The starting design was a 68-residue minibinder directed against a FeoA domain protein from Coriobacteriales. It sat with its third strand paired against a strand of the target, while its second helix and second strand supplied side chains to the neighbouring surfaces. All structures and binding effects described here were predicted by computation, and none was measured experimentally.

Target sequence: MPATGAQLPLAMAHEGQAVRVARVSGNTEMRRHLENLGFVEGAEVNVVSQSSSSGTIVKVKGAQLGVDHATCMHVFVC

Starting binder sequence: MIAETKNAKELKKVLDRAYKEALPKNKKLVKLFKKMALKGQKEEGGKLLVEVFWEIDGGLVTMIKPLN

This is the structural model for those sequences.
């Protein structure tokens, strides 16, 4: 049984799941923006609401964020 | 856009404005975010800082965090 080492996009995480940021992707501006919002390696992210068509609502660093689906594909969690 | 809100009514007003300003592709997310944010405010209470960011490519990120 492999250890949890696989990474998946935040957009694919399940509602109610607690995950950790592994990395972010995209161009330099996108990555910087995501990191400024709190999506840095090791950050705990709690998925509050997940909708494949609307995007994802999460809690990170004590803030509640609403992130569109395309942007959620740039945050990888484990 | 950054706004401090004291209660659910102020929070709703700010998020309603964000909805009106959102690109069509983002309106559903803002509506969902508003629903969840107002529910959270009702359950927890207190002051909230609301931030709404527009991405260069038209994407949207909204943020709500508690104030002291």
């Amino acid at each position: 049984m492999p250890a949890t080492g696989a990474q998946l996009p935040l957009a694919m995480a399940h509602e109610g799941q607690a995950v950790r940021v592994a990395r972010v992707s995209g161009n330099t501006e996108m990555r910087r923006h995501l990191e400024n919002l709190g999506f840095v390696e090791g950050a705990e992210v709690n998925v509050v609401s997940q909708s494949s068509s609307s995007g994802t609502i999460v809690k990170v660093k004590g803030a509640q964020l609403g992130v569109d689906h395309a942007t959620c594909m740039h945050v990888f969690v484990c | 856009m950054i706004a401090e809100t004291k209660n659910a009514k102020e929070l709703k007003k700010v998020l309603d404005r964000a909805y009106k300003e959102a690109l069509p592709k983002n309106k559903k997310l803002v509506k969902l975010f508003k629903k969840m944010a107002l529910k959270g405010q009702k359950e927890e209470g207190g002051k909230l800082l609301v931030e709404v960011f527009w991405e260069i490519d038209g994407g949207l990120v909204t943020m709500i965090k508690p104030l002291n």

Along the paired strands, binder L60, T62 and I64 formed backbone hydrogen bonds with target D68, G66 and Q64, respectively. Binder L29, L32, F33 and M36, in the second helix, covered a patch comprising target S54, G55, I57 and the stretch from Q64 to D68. Binder F53, V61 and M63 gathered around L37 in a target helix, and binder E55 hydrogen-bonded to H33 of that helix.

## Round 1: F33L, V61Q and M63I

The combination of F33L in the binder's second helix with V61Q and M63I in its third strand was predicted to be deleterious. F33 had covered target I57 and Q64 to G66, V61 had met target L37, and M63 had lain against target L37, A63 and L65. The variant could not be placed reliably, so its contacts were unknown. Reduced hydrophobic coverage was a plausible cause, although no single mutation could be blamed.

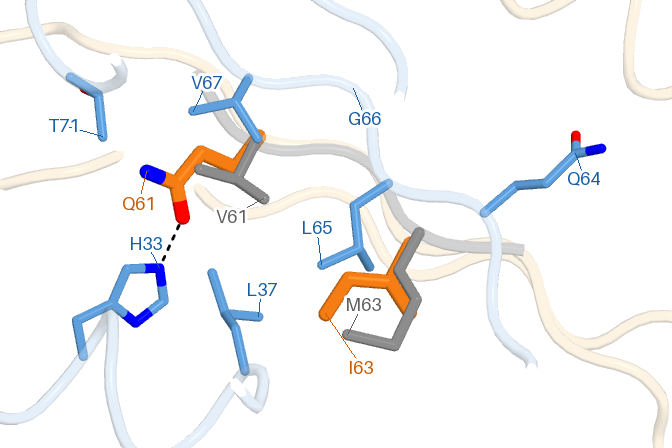
Binder mutations V61Q and M63I, with old side chains in gray and new ones in orange, near target residues in blue, including H33, L37 and L65. Dashes in these pictures mark polar contacts in a single prediction; only those that persist from model to model count as bonds in the text.

## Round 2: V61M

V61M, in the third strand, was predicted to be neutral, and the starting design was retained. Valine had rested against target L37, but the methionine variant gave no dependable binding geometry. A longer nonpolar side chain therefore offered no evident advantage, and its fit could not be examined.

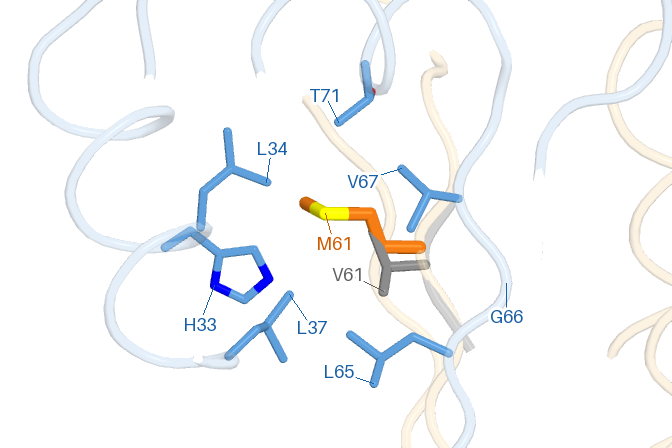
Binder mutation V61M beside target H33, L34, L37 and L65.

## Round 3: L29I, F33L and T62N

The calculation disfavored L29I and F33L in the second helix together with T62N in the third strand. Binder L29 had contacted target S54, G55, V67 and D68, next to the patch under binder F33, while the backbone of T62 had paired with target G66. Reshaping both helix side chains may have spoiled their fit, but the modelled complex was too uncertain to show this. The starting design remained the best design so far.

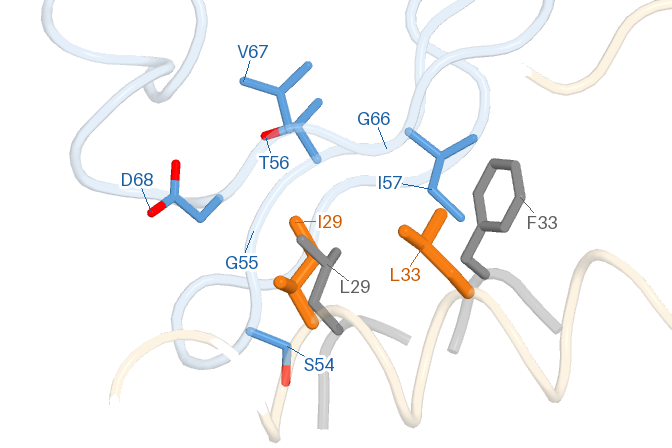
Binder mutations L29I and F33L with target S54, G55, I57 and G66 to D68.

## Round 4: E55N

E55N, in the second strand, was predicted to be strongly beneficial and was carried forward. Glutamate had lain against target H33 and hydrogen-bonded to it. Asparagine preserved a bond to H33, added one to target T71 and made contact with target M30, while the binder helix rearranged its contacts along the target strand. Asparagine is shorter by one methylene group and can both donate and accept hydrogen bonds, suggesting that a compact polar side chain suited this site.

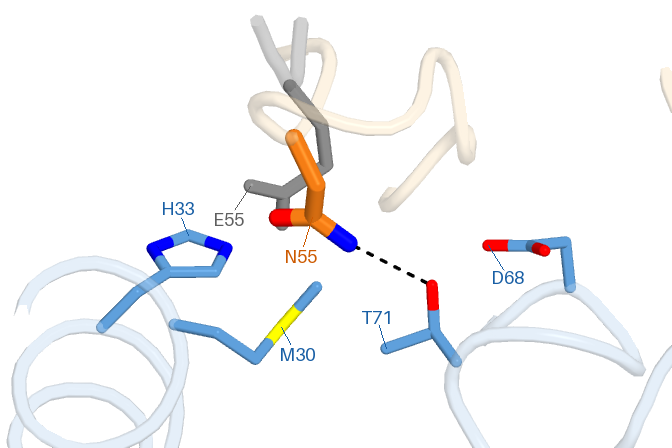
Binder mutation E55N among target M30, H33, D68 and T71.

## Round 5: T62L

The third-strand mutation T62L was favored by the calculation and joined E55N in the best design so far. Both residues made the same backbone hydrogen bond with target G66, so the direct contact did not explain the gain. Elsewhere, binder L29 gained target G66 and V67, binder F33 exchanged target V67 for I57, and binder M36 drew away from target Q64 and L65. Leucine may thus have acted indirectly, by adjusting how the helix sat over the paired strands.

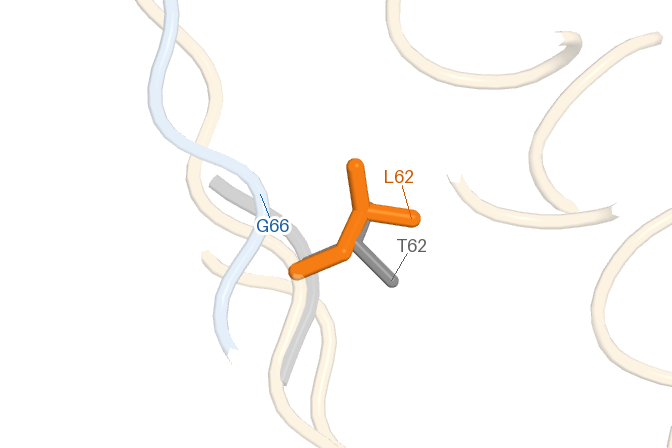
Binder mutation T62L opposite target G66.

## Round 6: M36L

M36L, in the second helix, made no appreciable difference to the prediction and was not kept. Methionine had only grazed target V48 and Q64, whereas leucine settled against target I57. An added hydrophobic contact was evidently not sufficient to improve the design.

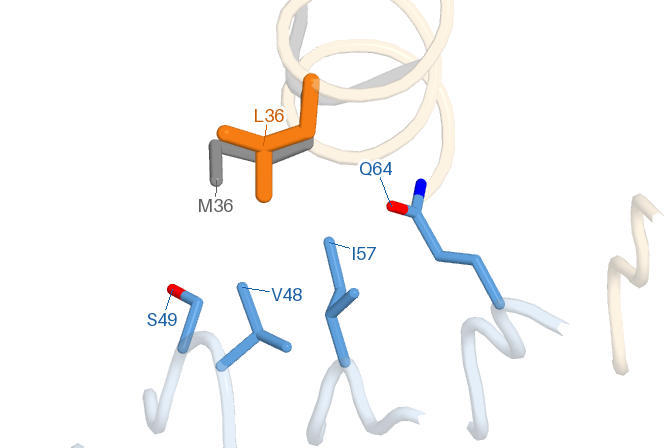
Binder mutation M36L near target V48, S49, I57 and Q64.

## Round 7: F53V, L62T and K65I

F53V in the second strand, combined with L62T and K65I in the third, was predicted to be strongly deleterious. F53 had covered target H33 and L37, L62 had paired with target G66, and K65 had leaned on target A63. No trustworthy arrangement emerged for the variant, which was set aside. Reversing the favorable T62L probably contributed, and valine may have been too small to replace the aromatic ring, but these effects were not separated.

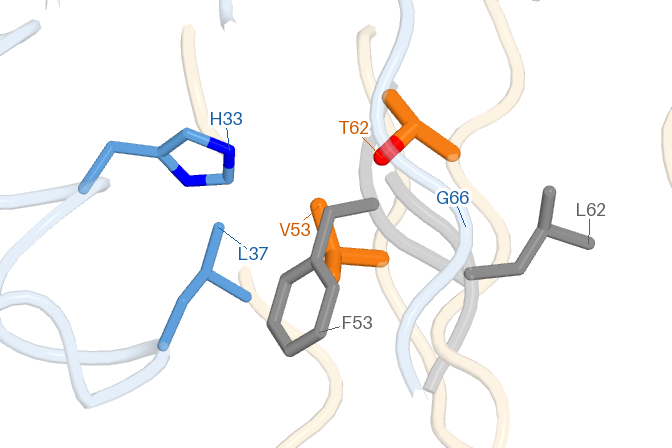
Binder mutations F53V and L62T with target H33, L37 and G66.

## Round 8: F33L

Made alone, F33L was strongly disfavored and was discarded. From the second helix, phenylalanine had spanned target I57, Q64, L65 and G66, whereas leucine reached only I57. Because glycine has no side chain, the target backbone at G66 presumably offered a flat surface better covered by a broad ring. The result also suggested that F33L had contributed to the outcomes of rounds 1 and 3.

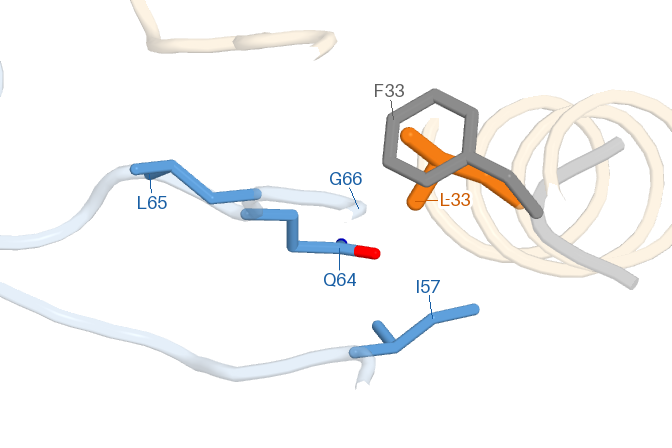
Binder mutation F33L over target I57, Q64, L65 and G66.

## Round 9: K28E

The charge reversal K28E, in the second helix, was predicted to be neutral, so lysine stayed. Either side chain lay against S54 in a target loop. This contact appeared indifferent to charge, perhaps because both residues can provide it through their methylene groups.

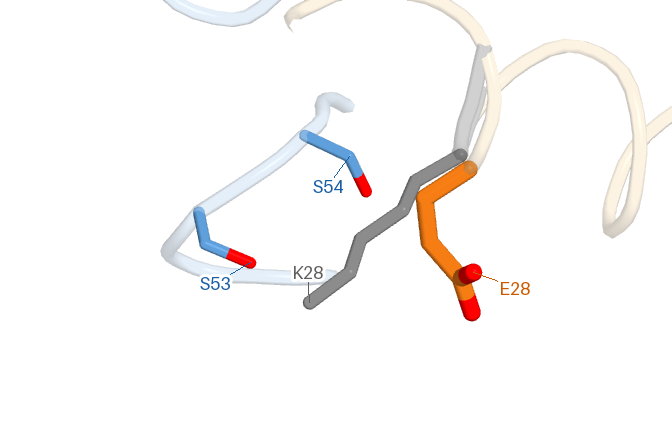
Binder mutation K28E beside target S53 and S54.

## Round 10: P66Y

The calculation strongly disfavored P66Y, at the end of the third strand, and proline was retained. Proline had only brushed target G62, while tyrosine formed a hydrogen bond to target Q64. These contacts did not account for the penalty. Proline's restricted backbone may have helped to shape the strand's end, or the bulky ring may have been awkward to accommodate.

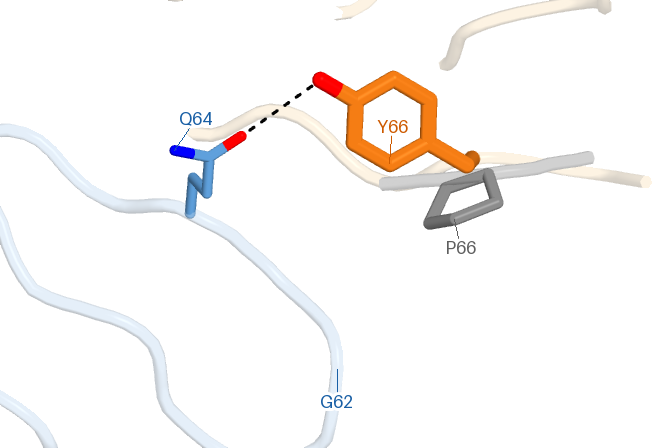
Binder mutation P66Y near target G62 and Q64.

## Round 11: F53Y, L62F and I64T

Together, the strand mutations F53Y, L62F and I64T were predicted to be strongly deleterious and were not adopted. Y53 still contacted target H33 and L37, and F62 and T64 kept the backbone bonds to target G66 and Q64. Binder M63 even gained contact with target L37, so the contacts left the outcome unexplained. A partly buried hydroxyl at position 53, crowding at 62 and lost hydrophobic surface at 64 were all possible causes.

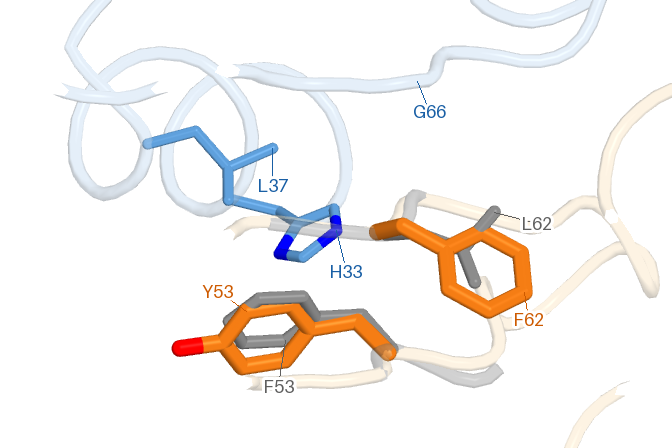
Binder mutations L62F and F53Y with target H33, L37 and G66.

## Round 12: L32R

L32R, in the second helix, was predicted to be beneficial and entered the best design so far. Leucine had rested on target I57. Arginine instead hydrogen-bonded to target S49 and S54 and to the backbone of G55, while binder L29 lost contact with target S54. The long side chain and its guanidinium donors apparently suited the oxygen atoms in and around this serine-rich loop well enough to outweigh the lost packing.

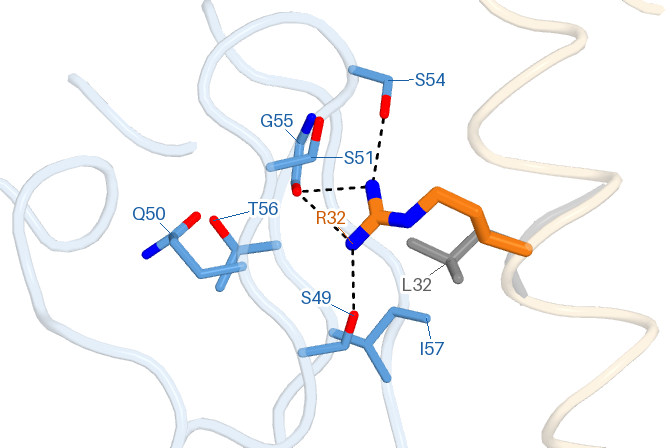
Binder mutation L32R beside target S49, S54, G55 and I57.

## Round 13: G40T

The calculation favored G40T, farther along the second helix, and the mutation was kept. Glycine had made no persistent contact with the target, whereas threonine hydrogen-bonded to target Q64. Binder E51 also gained a bond to target H33, and binder F53 moved from target L37 toward E29 and M30. Binder F33 and M36 lost their respective contacts with target Q64 and I57. The benefit may have come from the new hydroxyl group, from this wider adjustment, or from both.

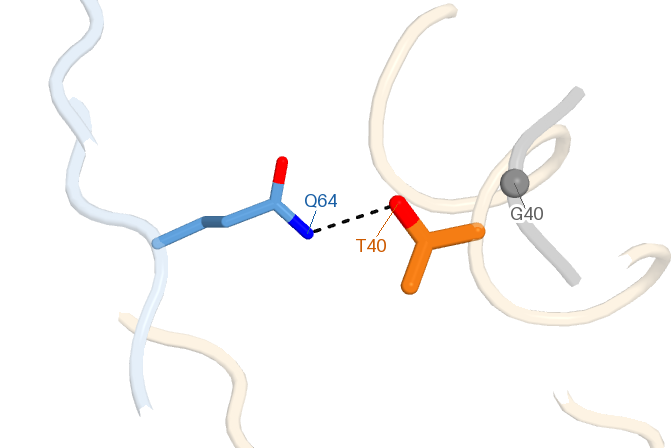
Binder mutation G40T next to target Q64.

## Round 14: W54F, N55D and I56S

W54F and N55D in the second strand, with I56S in the following loop, were predicted to be beneficial and were all carried forward. W54 had lacked a stable target contact, and F54 only skimmed target E29. D55 kept asparagine's contact with target M30, added one with E29 and hydrogen-bonded to N27. Where I56 had scarcely reached target E29, S56 bonded to it through both backbone and side chain. The new polar contacts offered a reasonable explanation, although the credit belonged to the set as a whole.

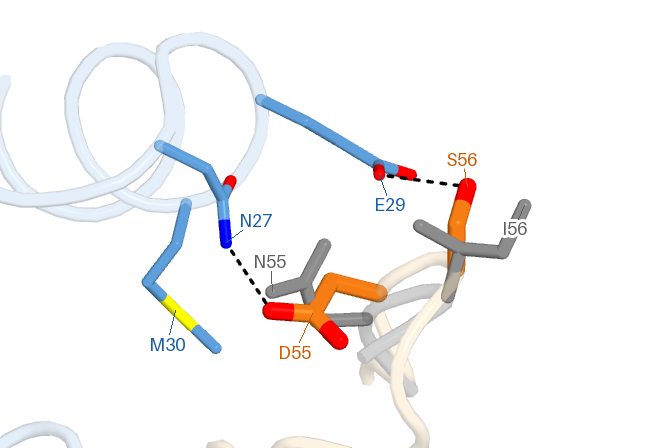
Binder mutations N55D and I56S with target N27, E29 and M30.

## Round 15: L60N

L60N, in the third strand, was disfavored by the calculation, and leucine remained. Asparagine preserved leucine's backbone pairing with target D68, engaged D68 through its side chain and added a backbone bond to target T71. Binder G59 also gained hydrogen bonds, but binder L29, R32 and F33 lost contacts with target G55, the S54 backbone and I57, respectively. The new bonds may not have repaid these losses and the cost of removing water from an amide.

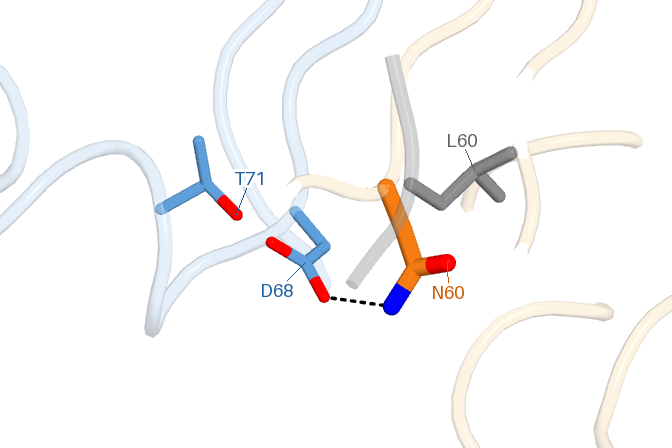
Binder mutation L60N near target D68 and T71.

## Round 16: M36V

For M36V, in the second helix, the predicted effect was neutral, and the best design so far was unchanged. Methionine by this stage lay against target Q64, whereas valine made only glancing contact with target I57 and Q64. Taken with M36L, this suggested that the position tolerated nonpolar side chains of different sizes.

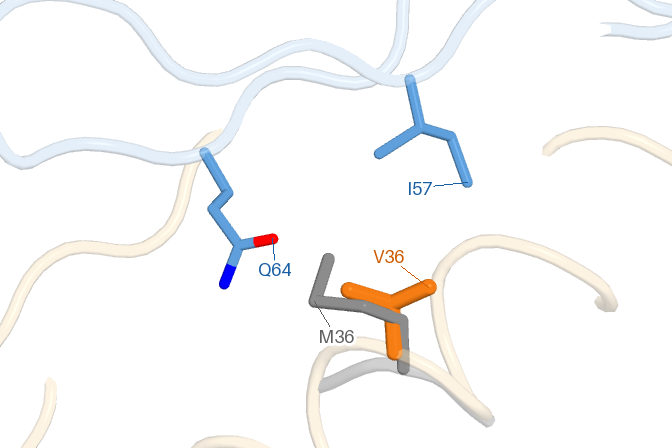
Binder mutation M36V near target I57 and Q64.

## Round 17: K65M

K65M, in the third strand, was neither favored nor disfavored and was not retained. Methionine contacted target A63 just as lysine had. The contact probably depended on the aliphatic portion common to both residues, with little contribution from the charge.

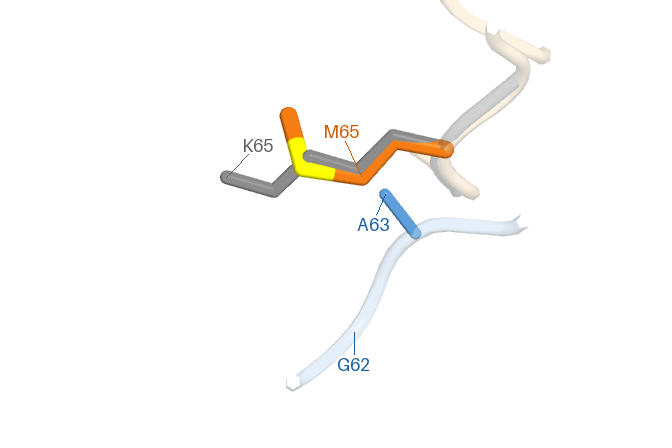
Binder mutation K65M beside target G62 and A63.

## The final design and the target's preferences

The best design overall was that of round 14, which the calculation strongly favored over the start. It differed from the starting sequence by L32R, G40T, W54F, E55D, I56S and T62L.

Final binder sequence: MIAETKNAKELKKVLDRAYKEALPKNKKLVKRFKKMALKTQKEEGGKLLVEVFFDSDGGLVLMIKPLN

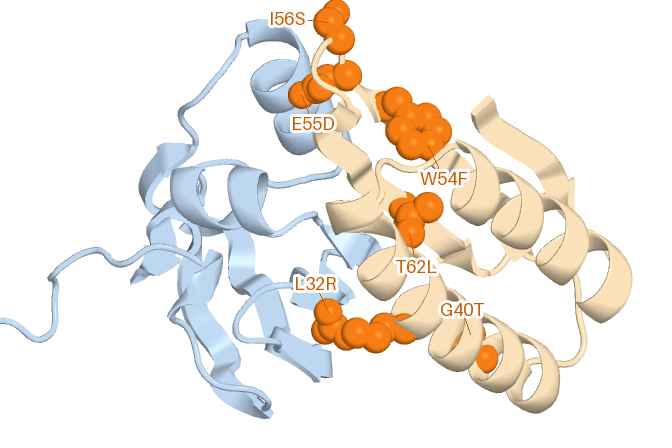
The whole final complex, with the target in pale blue, the binder in pale orange and side chains that differ from the start as orange spheres.

The confidently predicted final interface rested on backbone pairing of binder positions 60, 62 and 64 with target D68, G66 and Q64. Side chains mattered even there, since the predictions favored leucine over asparagine at 60 and over threonine at 62. Nonpolar residues surrounded the pairing, with binder L29 over target G55 and G66 to D68, binder V61 and M63 against target M30, L34, A63 and L65, and binder F53 along the target helix. The clearest single requirement was the aromatic ring of binder F33 over the target strand.

Around this core, the predictions favored polar binder residues matched to nearby partners: arginine at 32 for the target's serine-rich loop, threonine at 40 for target Q64, and a short polar side chain at 55 near target M30. Serine at binder position 56, facing target E29, was supported only as part of a group. Binder positions 28, 36 and 65 tolerated the substitutions tried. The predictions argued against replacing binder F33 with leucine, L60 with asparagine or P66 with tyrosine, and against the tested combinations that altered several nonpolar strand residues at once. An additional hydrogen bond was not in itself a sign of stronger predicted binding.